The target was the ubiquitin Mut7-C domain-containing protein of a Candidatus Rokubacteria bacterium: MEPSRARDAHSPRRPSSRRRGPPVRRIRRTGRVQVRVEVRLFATLVSFLPPDSREGAAILEVPDHSTVSDVVRRLGIPADLDRVTLVNGLDSRPDDTLRSGDVLTVFPPLAGGR

The starting binder was an antibody Fv: VH: QVQLVQSGAEVKKPGESVKVSCKASGYTFTSGVIHWVRQAPGQGLEWMGWIIPGYGNTQYNEKFKGRVTITADKSTSTAYMELSSLRSEDTAVYYCARAHGDGFYWGQGTTVTVSS VL: DIQMTQSPSSLSASVGDRVTITCKASQNIRDRLAWYQQKPGKAPKLLISSATSLESGVPSRFSGSGSGTDFTLTISSLQPEDFATYFCQQGASTPITFGQGTKVEIK

Backbone model:
Amino acid sequence: MEPSRARDAHSPRRPSSRRRGPPVRRIRRTGRVQVRVEVRLFATLVSFLPPDSREGAAILEVPDHSTVSDVVRRLGIPADLDRVTLVNGLDSRPDDTLRSGDVLTVFPPLAGGR
Amino acid sequence: QVQLVQSGAEVKKPGESVKVSCKASGYTFTSGVIHWVRQAPGQGLEWMGWIIPGYGNTQYNEKFKGRVTITADKSTSTAYMELSSLRSEDTAVYYCARAHGDGFYWGQGTTVTVSS
Amino acid sequence: DIQMTQSPSSLSASVGDRVTITCKASQNIRDRLAWYQQKPGKAPKLLISSATSLESGVPSRFSGSGSGTDFTLTISSLQPEDFATYFCQQGASTPITFGQGTKVEIK
């Protein structure tokens, strides 16, 4: 194991098997490493799920470092529609980043017991 | 302001089940998530699962999957945790907790003692 | 699963001492960390959320620092009511996990 100064040469070059088309050493067809996020939508929001959804949930492949806000927008949920967002059962902020294996839950707030 | 008031202590025998209640007040019960966490004597805290009370959706810690059931009654603002097939190592204080940002506000705890 | 490791497991200190407790996460959790105080027979009390945000009503002698994997709770001048066990908690992924605790005792 080398100390931190030994890896300066381009250490975070992502080894991706997804290279397609004309390969250039620094160009990637997809742009970024993808992470897999499970999204769970409730009530009227279910209509925003992609066609491969099951029981109000779908797995999305999104770029690494995507935020809660990025995913909500990608789903097409209007910015002015009230909703609660949770990441892994905890409150989330719009700028919270998502990682592979995260569960993003989005539901409209409900008043009282209805 | 936010209060979570839990049911009283229970003494059980191995093989029985226990159901702990957690009554919420001071906020809109269906707007948040309730978690359950336990603490065995002299041990750390162990997360058991959560429920979205407005929708009934749950997630369980795999260690308890098959033995734990978390439910909610919107009309009484009360969450429940039921643990079945009790063993002596299930002796613990059981807490309900409301998510608050990336942490929790906690109920007072319910002691469950499992002894032969 | 994300493991949370606290140091030390216990310490003895005098009133007025500066106390430092550390918590290390097995994975990067950004700032998704909470600190709790727990006294015997009582539920945990939230002190700090988001690694550094002091909860309303918690004395300013408590502070949190760190991000990523290494976090610190500091009590700048220990008071008699601060003798308790302290826990960290990650909020980045399920299962939600906690440090094993640090018992702070009076010398």

The site combined strand residues, including the hydrophobic Phe42, Leu86 and Phe107, with a largely polar loop stretch from Asn88 to Arg99. Heavy CDR-H2 lay against the two phenylalanines, light CDR-L1 faced the charged loop residues, and both chains met Leu90.

Numbering runs sequentially along each chain. Antibody residues are marked heavy or light, and all others belong to the target. Every structure and outcome here was computed, and none was checked by experiment.

## Step 1: light Ser93

Glutamate in place of light Ser93 left predicted affinity about the same. Both side chains only grazed Asn88 from CDR-L3, and the new charge found no partner. The starting design remained the current lead.

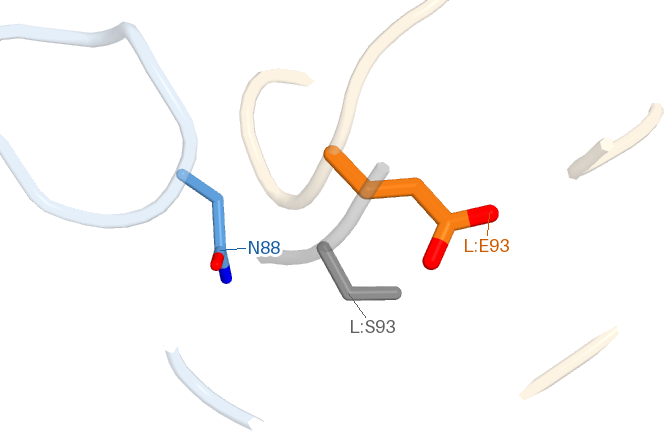
Glutamate in place of light Ser93 near target Asn88, with the old side chain gray, the new one orange and the target blue. Dashes in these pictures mark polar contacts in a single prediction; only those that persist from model to model count as bonds in the text.

## Step 2: light Arg32

Tyrosine in place of light Arg32 came out behind in the prediction and was dropped. This CDR-L1 arginine had formed a salt bridge with Asp96 and a hydrogen bond to the Asp91 backbone. The uncharged ring kept neither, merely brushing Thr97, and heavy Gly101 also lost a hydrogen bond to Asp91.

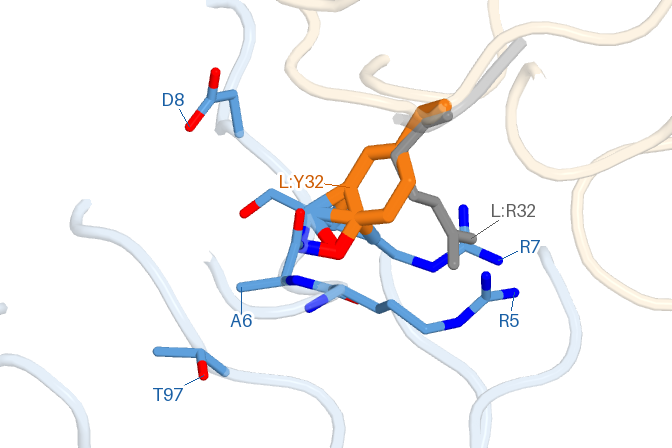
Tyrosine in place of light Arg32, with the old binder overlaid on the new pose and target Arg5 to Asp8 and Thr97 drawn.

## Step 3: light Gly91

With arginine in place of light Gly91, predicted affinity fell sharply, and the mutation was discarded. The glycine in CDR-L3 had only skimmed Leu90. The mutant could not be placed on the target reliably, so no particular contact explained the loss.

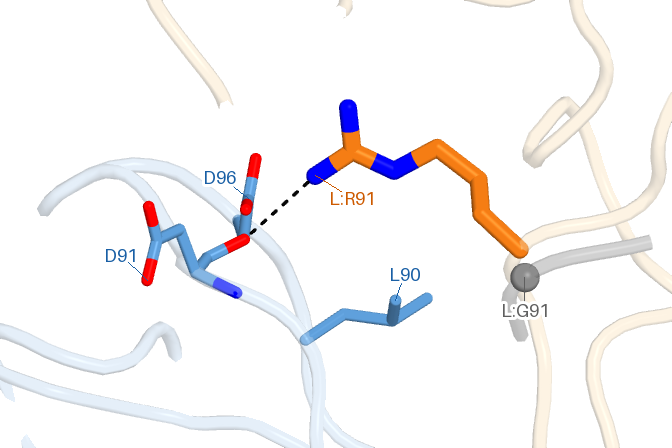
Arginine in place of light Gly91, with target Leu90, Asp91 and Asp96.

## Step 4: light Ser93

Glycine in place of light Ser93 gave a better predicted binder, which became the current lead. The glycine made only faint contact with Asn88, Arg99 and Asp102. Elsewhere, heavy Asn57 gained a hydrogen bond to Arg40, while light Ala92 lost one to Asn88. Glycine's backbone freedom may have let the interface settle differently.

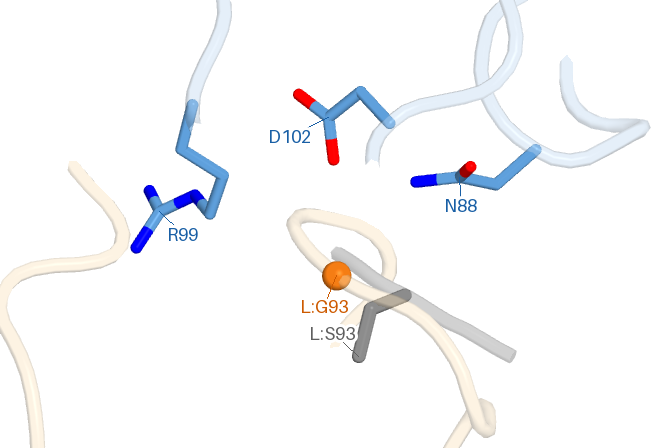
Glycine in place of light Ser93, with target Asn88, Arg99 and Asp102.

## Step 5: light Thr94

Asparagine in place of light Thr94 was computed to be favorable and was carried forward. It kept threonine's packing against Asn88 and added a hydrogen bond to the backbone of target Gly101, plausibly because the amide reached farther than the hydroxyl. Heavy Ile52 also picked up contact with Leu86.

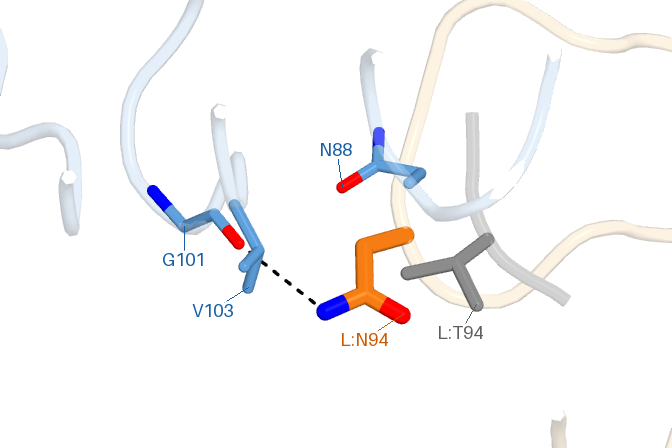
Asparagine in place of light Thr94, with target Asn88, Gly101 and Val103.

## Step 6: heavy Thr30

Tyrosine in place of heavy Thr30 made no real difference to the prediction and was not kept. Either residue rested on Leu110 from CDR-H1, so the larger ring apparently added little. Heavy Tyr55 lost its hydrogen bond to the Pro108 backbone.

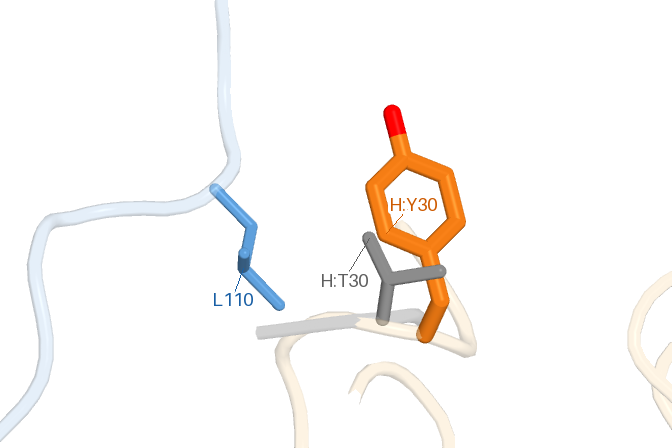
Tyrosine in place of heavy Thr30, with target Leu110.

## Step 7: heavy Asp102 and light Ala92

Threonine in place of heavy Asp102, with arginine in place of light Ala92, was far less likely to bind, by the model. Heavy position 102 stayed at the fringe of Leu90. The arginine gained hydrogen bonds and a salt bridge with target Asp102, but pressed against the like-charged Arg99. Light Arg30 lost its salt bridge to Asp95, and light Asn94 its bond to target Gly101. Neither mutation could be blamed alone, and both were dropped.

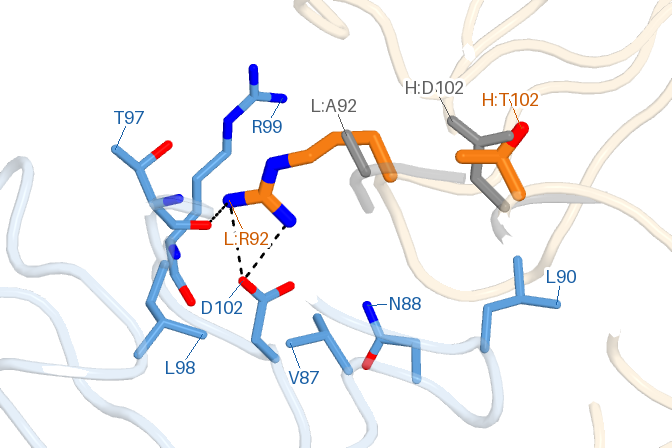
Arginine in place of light Ala92 and threonine in place of heavy Asp102, with target residues including Leu90, Arg99 and Asp102.

## Step 8: light Ile96

Leucine in place of light Ile96 came out level in the prediction. Both isomers packed against Leu90, suggesting that hydrophobic bulk mattered more than branching here. Isoleucine stayed.

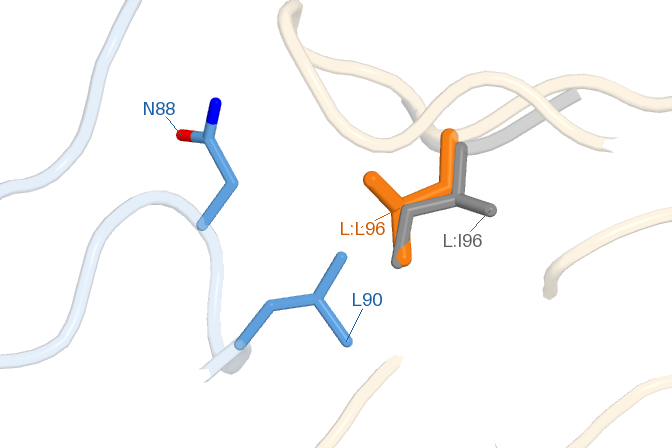
Leucine in place of light Ile96, with target Asn88 and Leu90.

## Step 9: heavy Tyr55 and light Gly91

Glutamate in place of heavy Tyr55, together with arginine in place of light Gly91, made a poorer predicted binder. The tyrosine had covered Phe42, Ala43, Phe107 and Leu110, whereas glutamate, ill suited to that nonpolar surface, reached only Phe42. The arginine lay against Leu90 and bonded to the Val87 and Asp91 backbones, but heavy Gly101 lost its bonds to Asp91. Since this arginine had already been unfavorable alone, the glutamate's share was uncertain. Neither was kept.

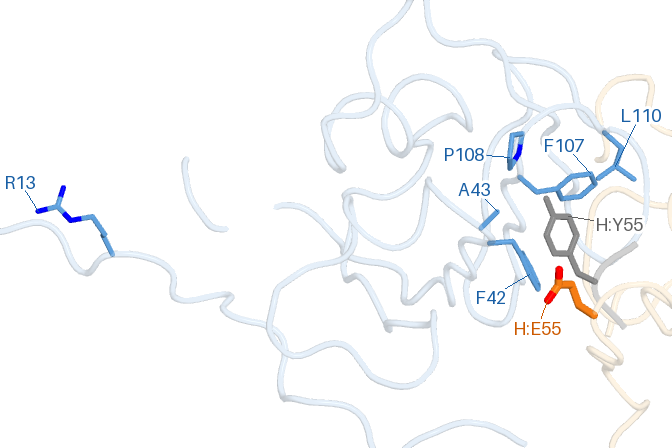
Glutamate in place of heavy Tyr55, with target residues including Phe42, Ala43, Phe107 and Leu110.

## Step 10: heavy Gly101

Predicted affinity held steady with asparagine in place of heavy Gly101. This CDR-H3 position gripped Asp91 through its backbone, which asparagine did equally well. The current lead kept glycine.

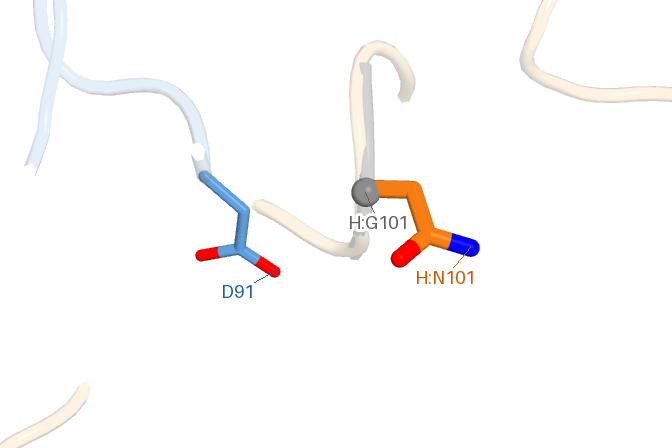
Asparagine in place of heavy Gly101, with target Asp91.

## Step 11: heavy Gly56 and Thr58

Asparagine in place of heavy Gly56 and serine in place of heavy Thr58 were together computed to be neutral, and were left out. Position 56 had no lasting target contact either way. Heavy positions 57 and 58 lost their hydrogen bonds to Arg40, perhaps offset by new packing of heavy Trp50 against Leu86 and Thr105.

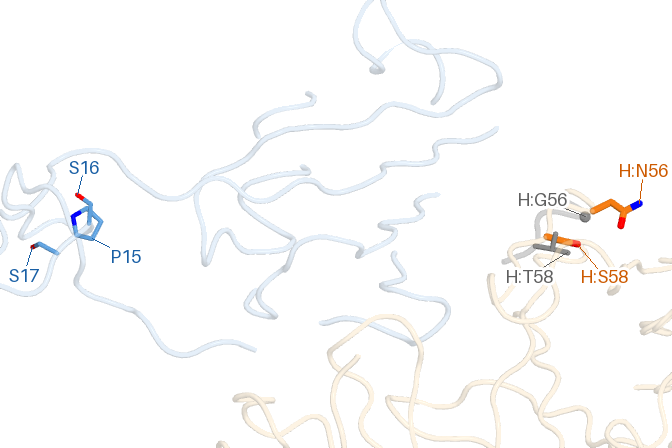
Serine in place of heavy Thr58 and asparagine in place of heavy Gly56, with target Pro15, Ser16 and Ser17.

## Step 12: light Arg32

Valine in place of light Arg32 was computed to be unfavorable and was set aside. The short side chain only grazed Arg93, giving up the Asp96 salt bridge and the Asp91 hydrogen bond, and light Arg30 let go of Asp95. As with tyrosine, losing a long, positively charged donor was the likely cost.

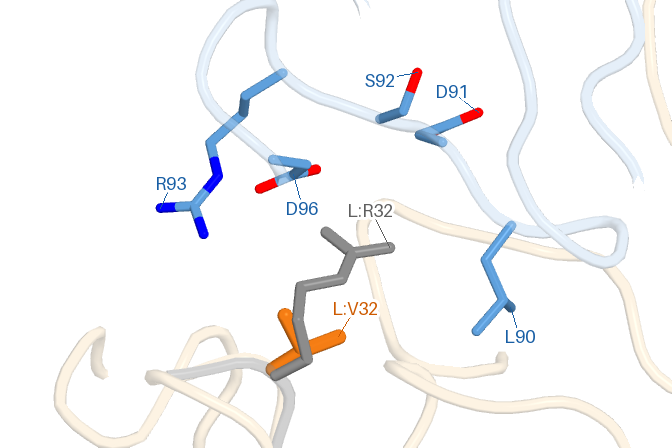
Valine in place of light Arg32, with target Leu90 to Arg93 and Asp96.

## Step 13: heavy Ile52 and light Gly93

Valine in place of heavy Ile52, with serine restored in place of light Gly93, came out behind in the prediction. The smaller valine kept Phe107 but no longer reached Leu86 or Thr105. Serine made the same faint contacts as glycine, yet light Ala92 and light Asn94 lost their bonds to Arg99 and target Gly101. The reversal of step 4 might alone have explained the decline. Both were dropped.

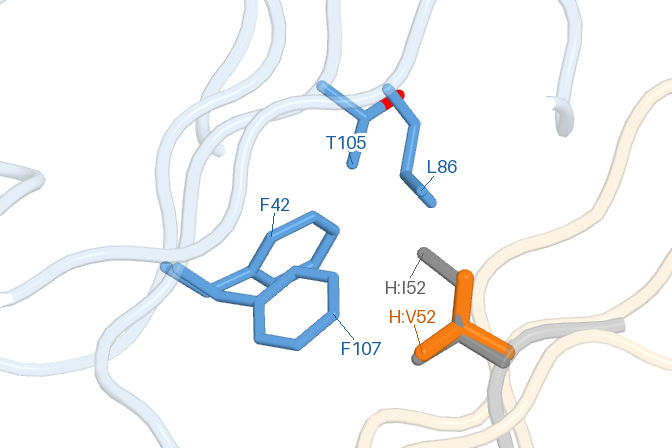
Valine in place of heavy Ile52, with target Phe42, Leu86, Thr105 and Phe107.

## Step 14: heavy Gly101

Aspartate in place of heavy Gly101 was about as likely to bind, by the model, and was not adopted. The backbone bonds to Asp91 survived despite the neighboring like charges, again suggesting that the main chain did the work.

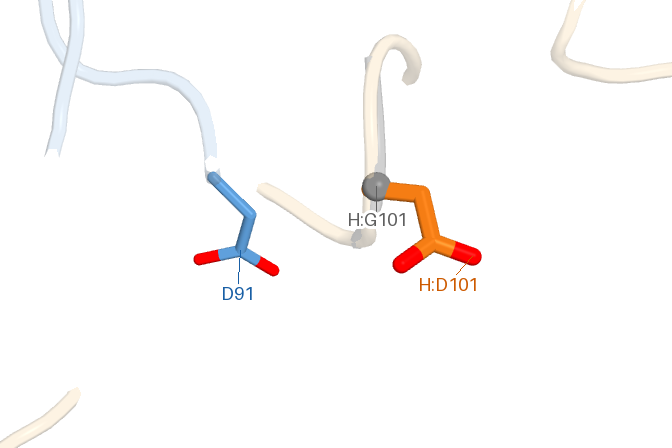
Aspartate in place of heavy Gly101, with target Asp91.

## Step 15: heavy Asn57 and light Ser50

Predicted affinity rose with serine in place of heavy Asn57 and leucine in place of light Ser50, and this became the current lead. The new serine preserved the Arg40 hydrogen bond and the Phe42 contact. In CDR-L2, leucine packed against Arg93, probably along its aliphatic stem, where serine had hardly reached. Heavy Trp50 and heavy Gln59 gained hydrogen bonds to Asn88, while heavy Tyr55 lost its bond to Pro108. The credit belonged to the pair.

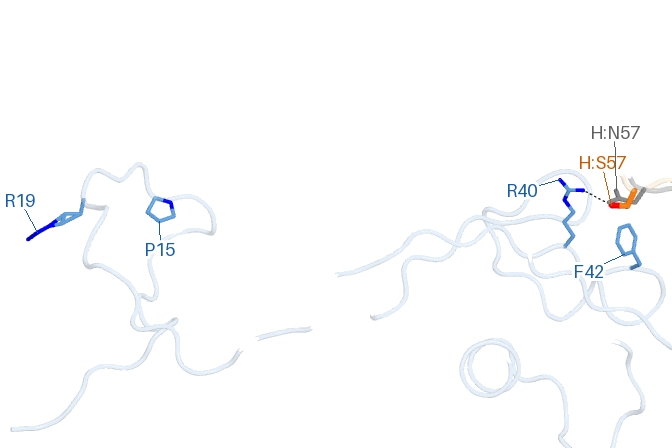
Serine in place of heavy Asn57, with target Pro15, Arg19, Arg40 and Phe42.

## Step 16: heavy Ser57 and Gly101

Arginine in place of heavy Ser57, with serine in place of heavy Gly101, gave a much poorer predicted binder, and neither was retained. The arginine bonded to the Glu55 backbone but traded the hydrogen bond with Arg40 for packing against that like charge. Heavy Ser101 preserved the bonds to Asp91, as asparagine and aspartate had. Repulsion at Arg40 was therefore the likelier cause, though it was not tested alone.

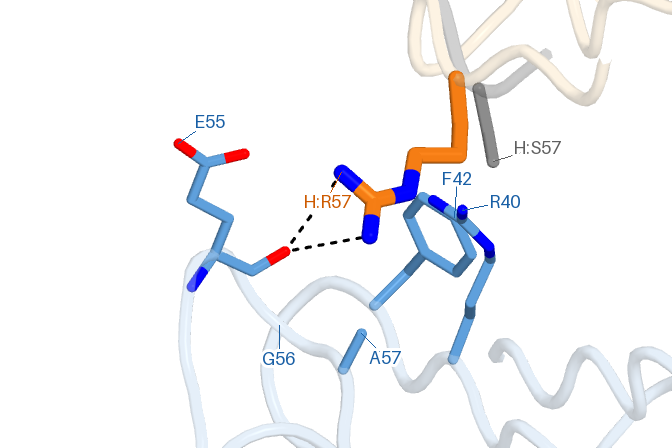
Arginine in place of heavy Ser57, with target residues including Arg40, Phe42 and Glu55.

## Step 17: heavy Tyr55

Phenylalanine in place of heavy Tyr55 left the prediction essentially unchanged, and tyrosine stayed. Both rings covered Phe42, Phe107 and Leu110, so the hydroxyl appeared dispensable.

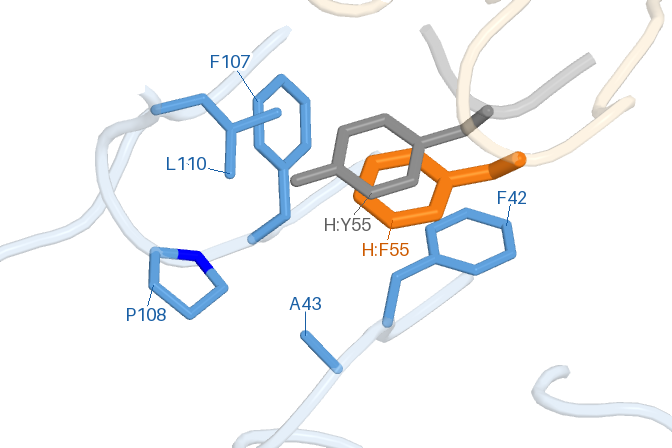
Phenylalanine in place of heavy Tyr55, with target Phe42, Ala43, Phe107, Pro108 and Leu110.

## The resulting design

The best design came from step 15 and carried heavy Ser57 and light Leu50, Gly93 and Asn94. It came out far ahead of the start in the prediction, with a confidently modelled interface: VH: QVQLVQSGAEVKKPGESVKVSCKASGYTFTSGVIHWVRQAPGQGLEWMGWIIPGYGSTQYNEKFKGRVTITADKSTSTAYMELSSLRSEDTAVYYCARAHGDGFYWGQGTTVTVSS VL: DIQMTQSPSSLSASVGDRVTITCKASQNIRDRLAWYQQKPGKAPKLLISLATSLESGVPSRFSGSGSGTDFTLTISSLQPEDFATYFCQQGAGNPITFGQGTKVEIK

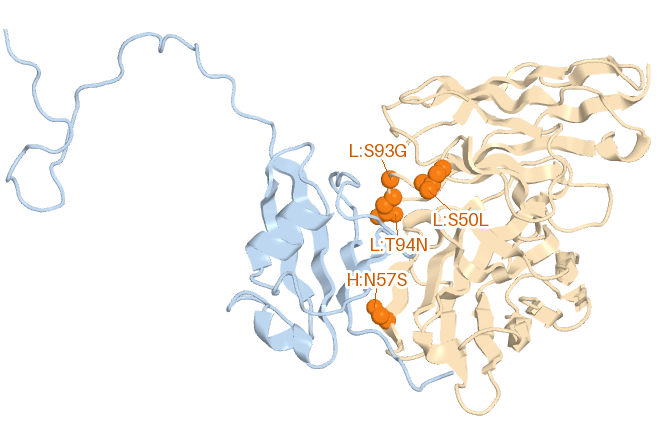
The final complex, with the target pale blue, the binder pale orange and the side chains changed from the start as orange spheres.

On the hydrophobic face, the predictions favored an aromatic ring at heavy 55 over Phe42, Phe107 and Leu110, with heavy Ile52 beside it. Leu90 was covered by heavy Phe104 and either isoleucine or leucine at light 96.

Along the polar loop, they favored arginine at light 32 for Asp91 and Asp96, glycine at light 93, and asparagine at light 94 for the target Gly101 backbone. Heavy 101 held Asp91 through its main chain and tolerated asparagine or aspartate. Leucine at light 50 against Arg93 and serine at heavy 57 beside Arg40 were favored together.

The predictions argued against replacing light Arg32 or putting arginine at light 91. Less certainly, because they came from paired mutations, they also disfavored glutamate at heavy 55, a smaller residue at heavy 52, and arginines placed against Arg40 or Arg99.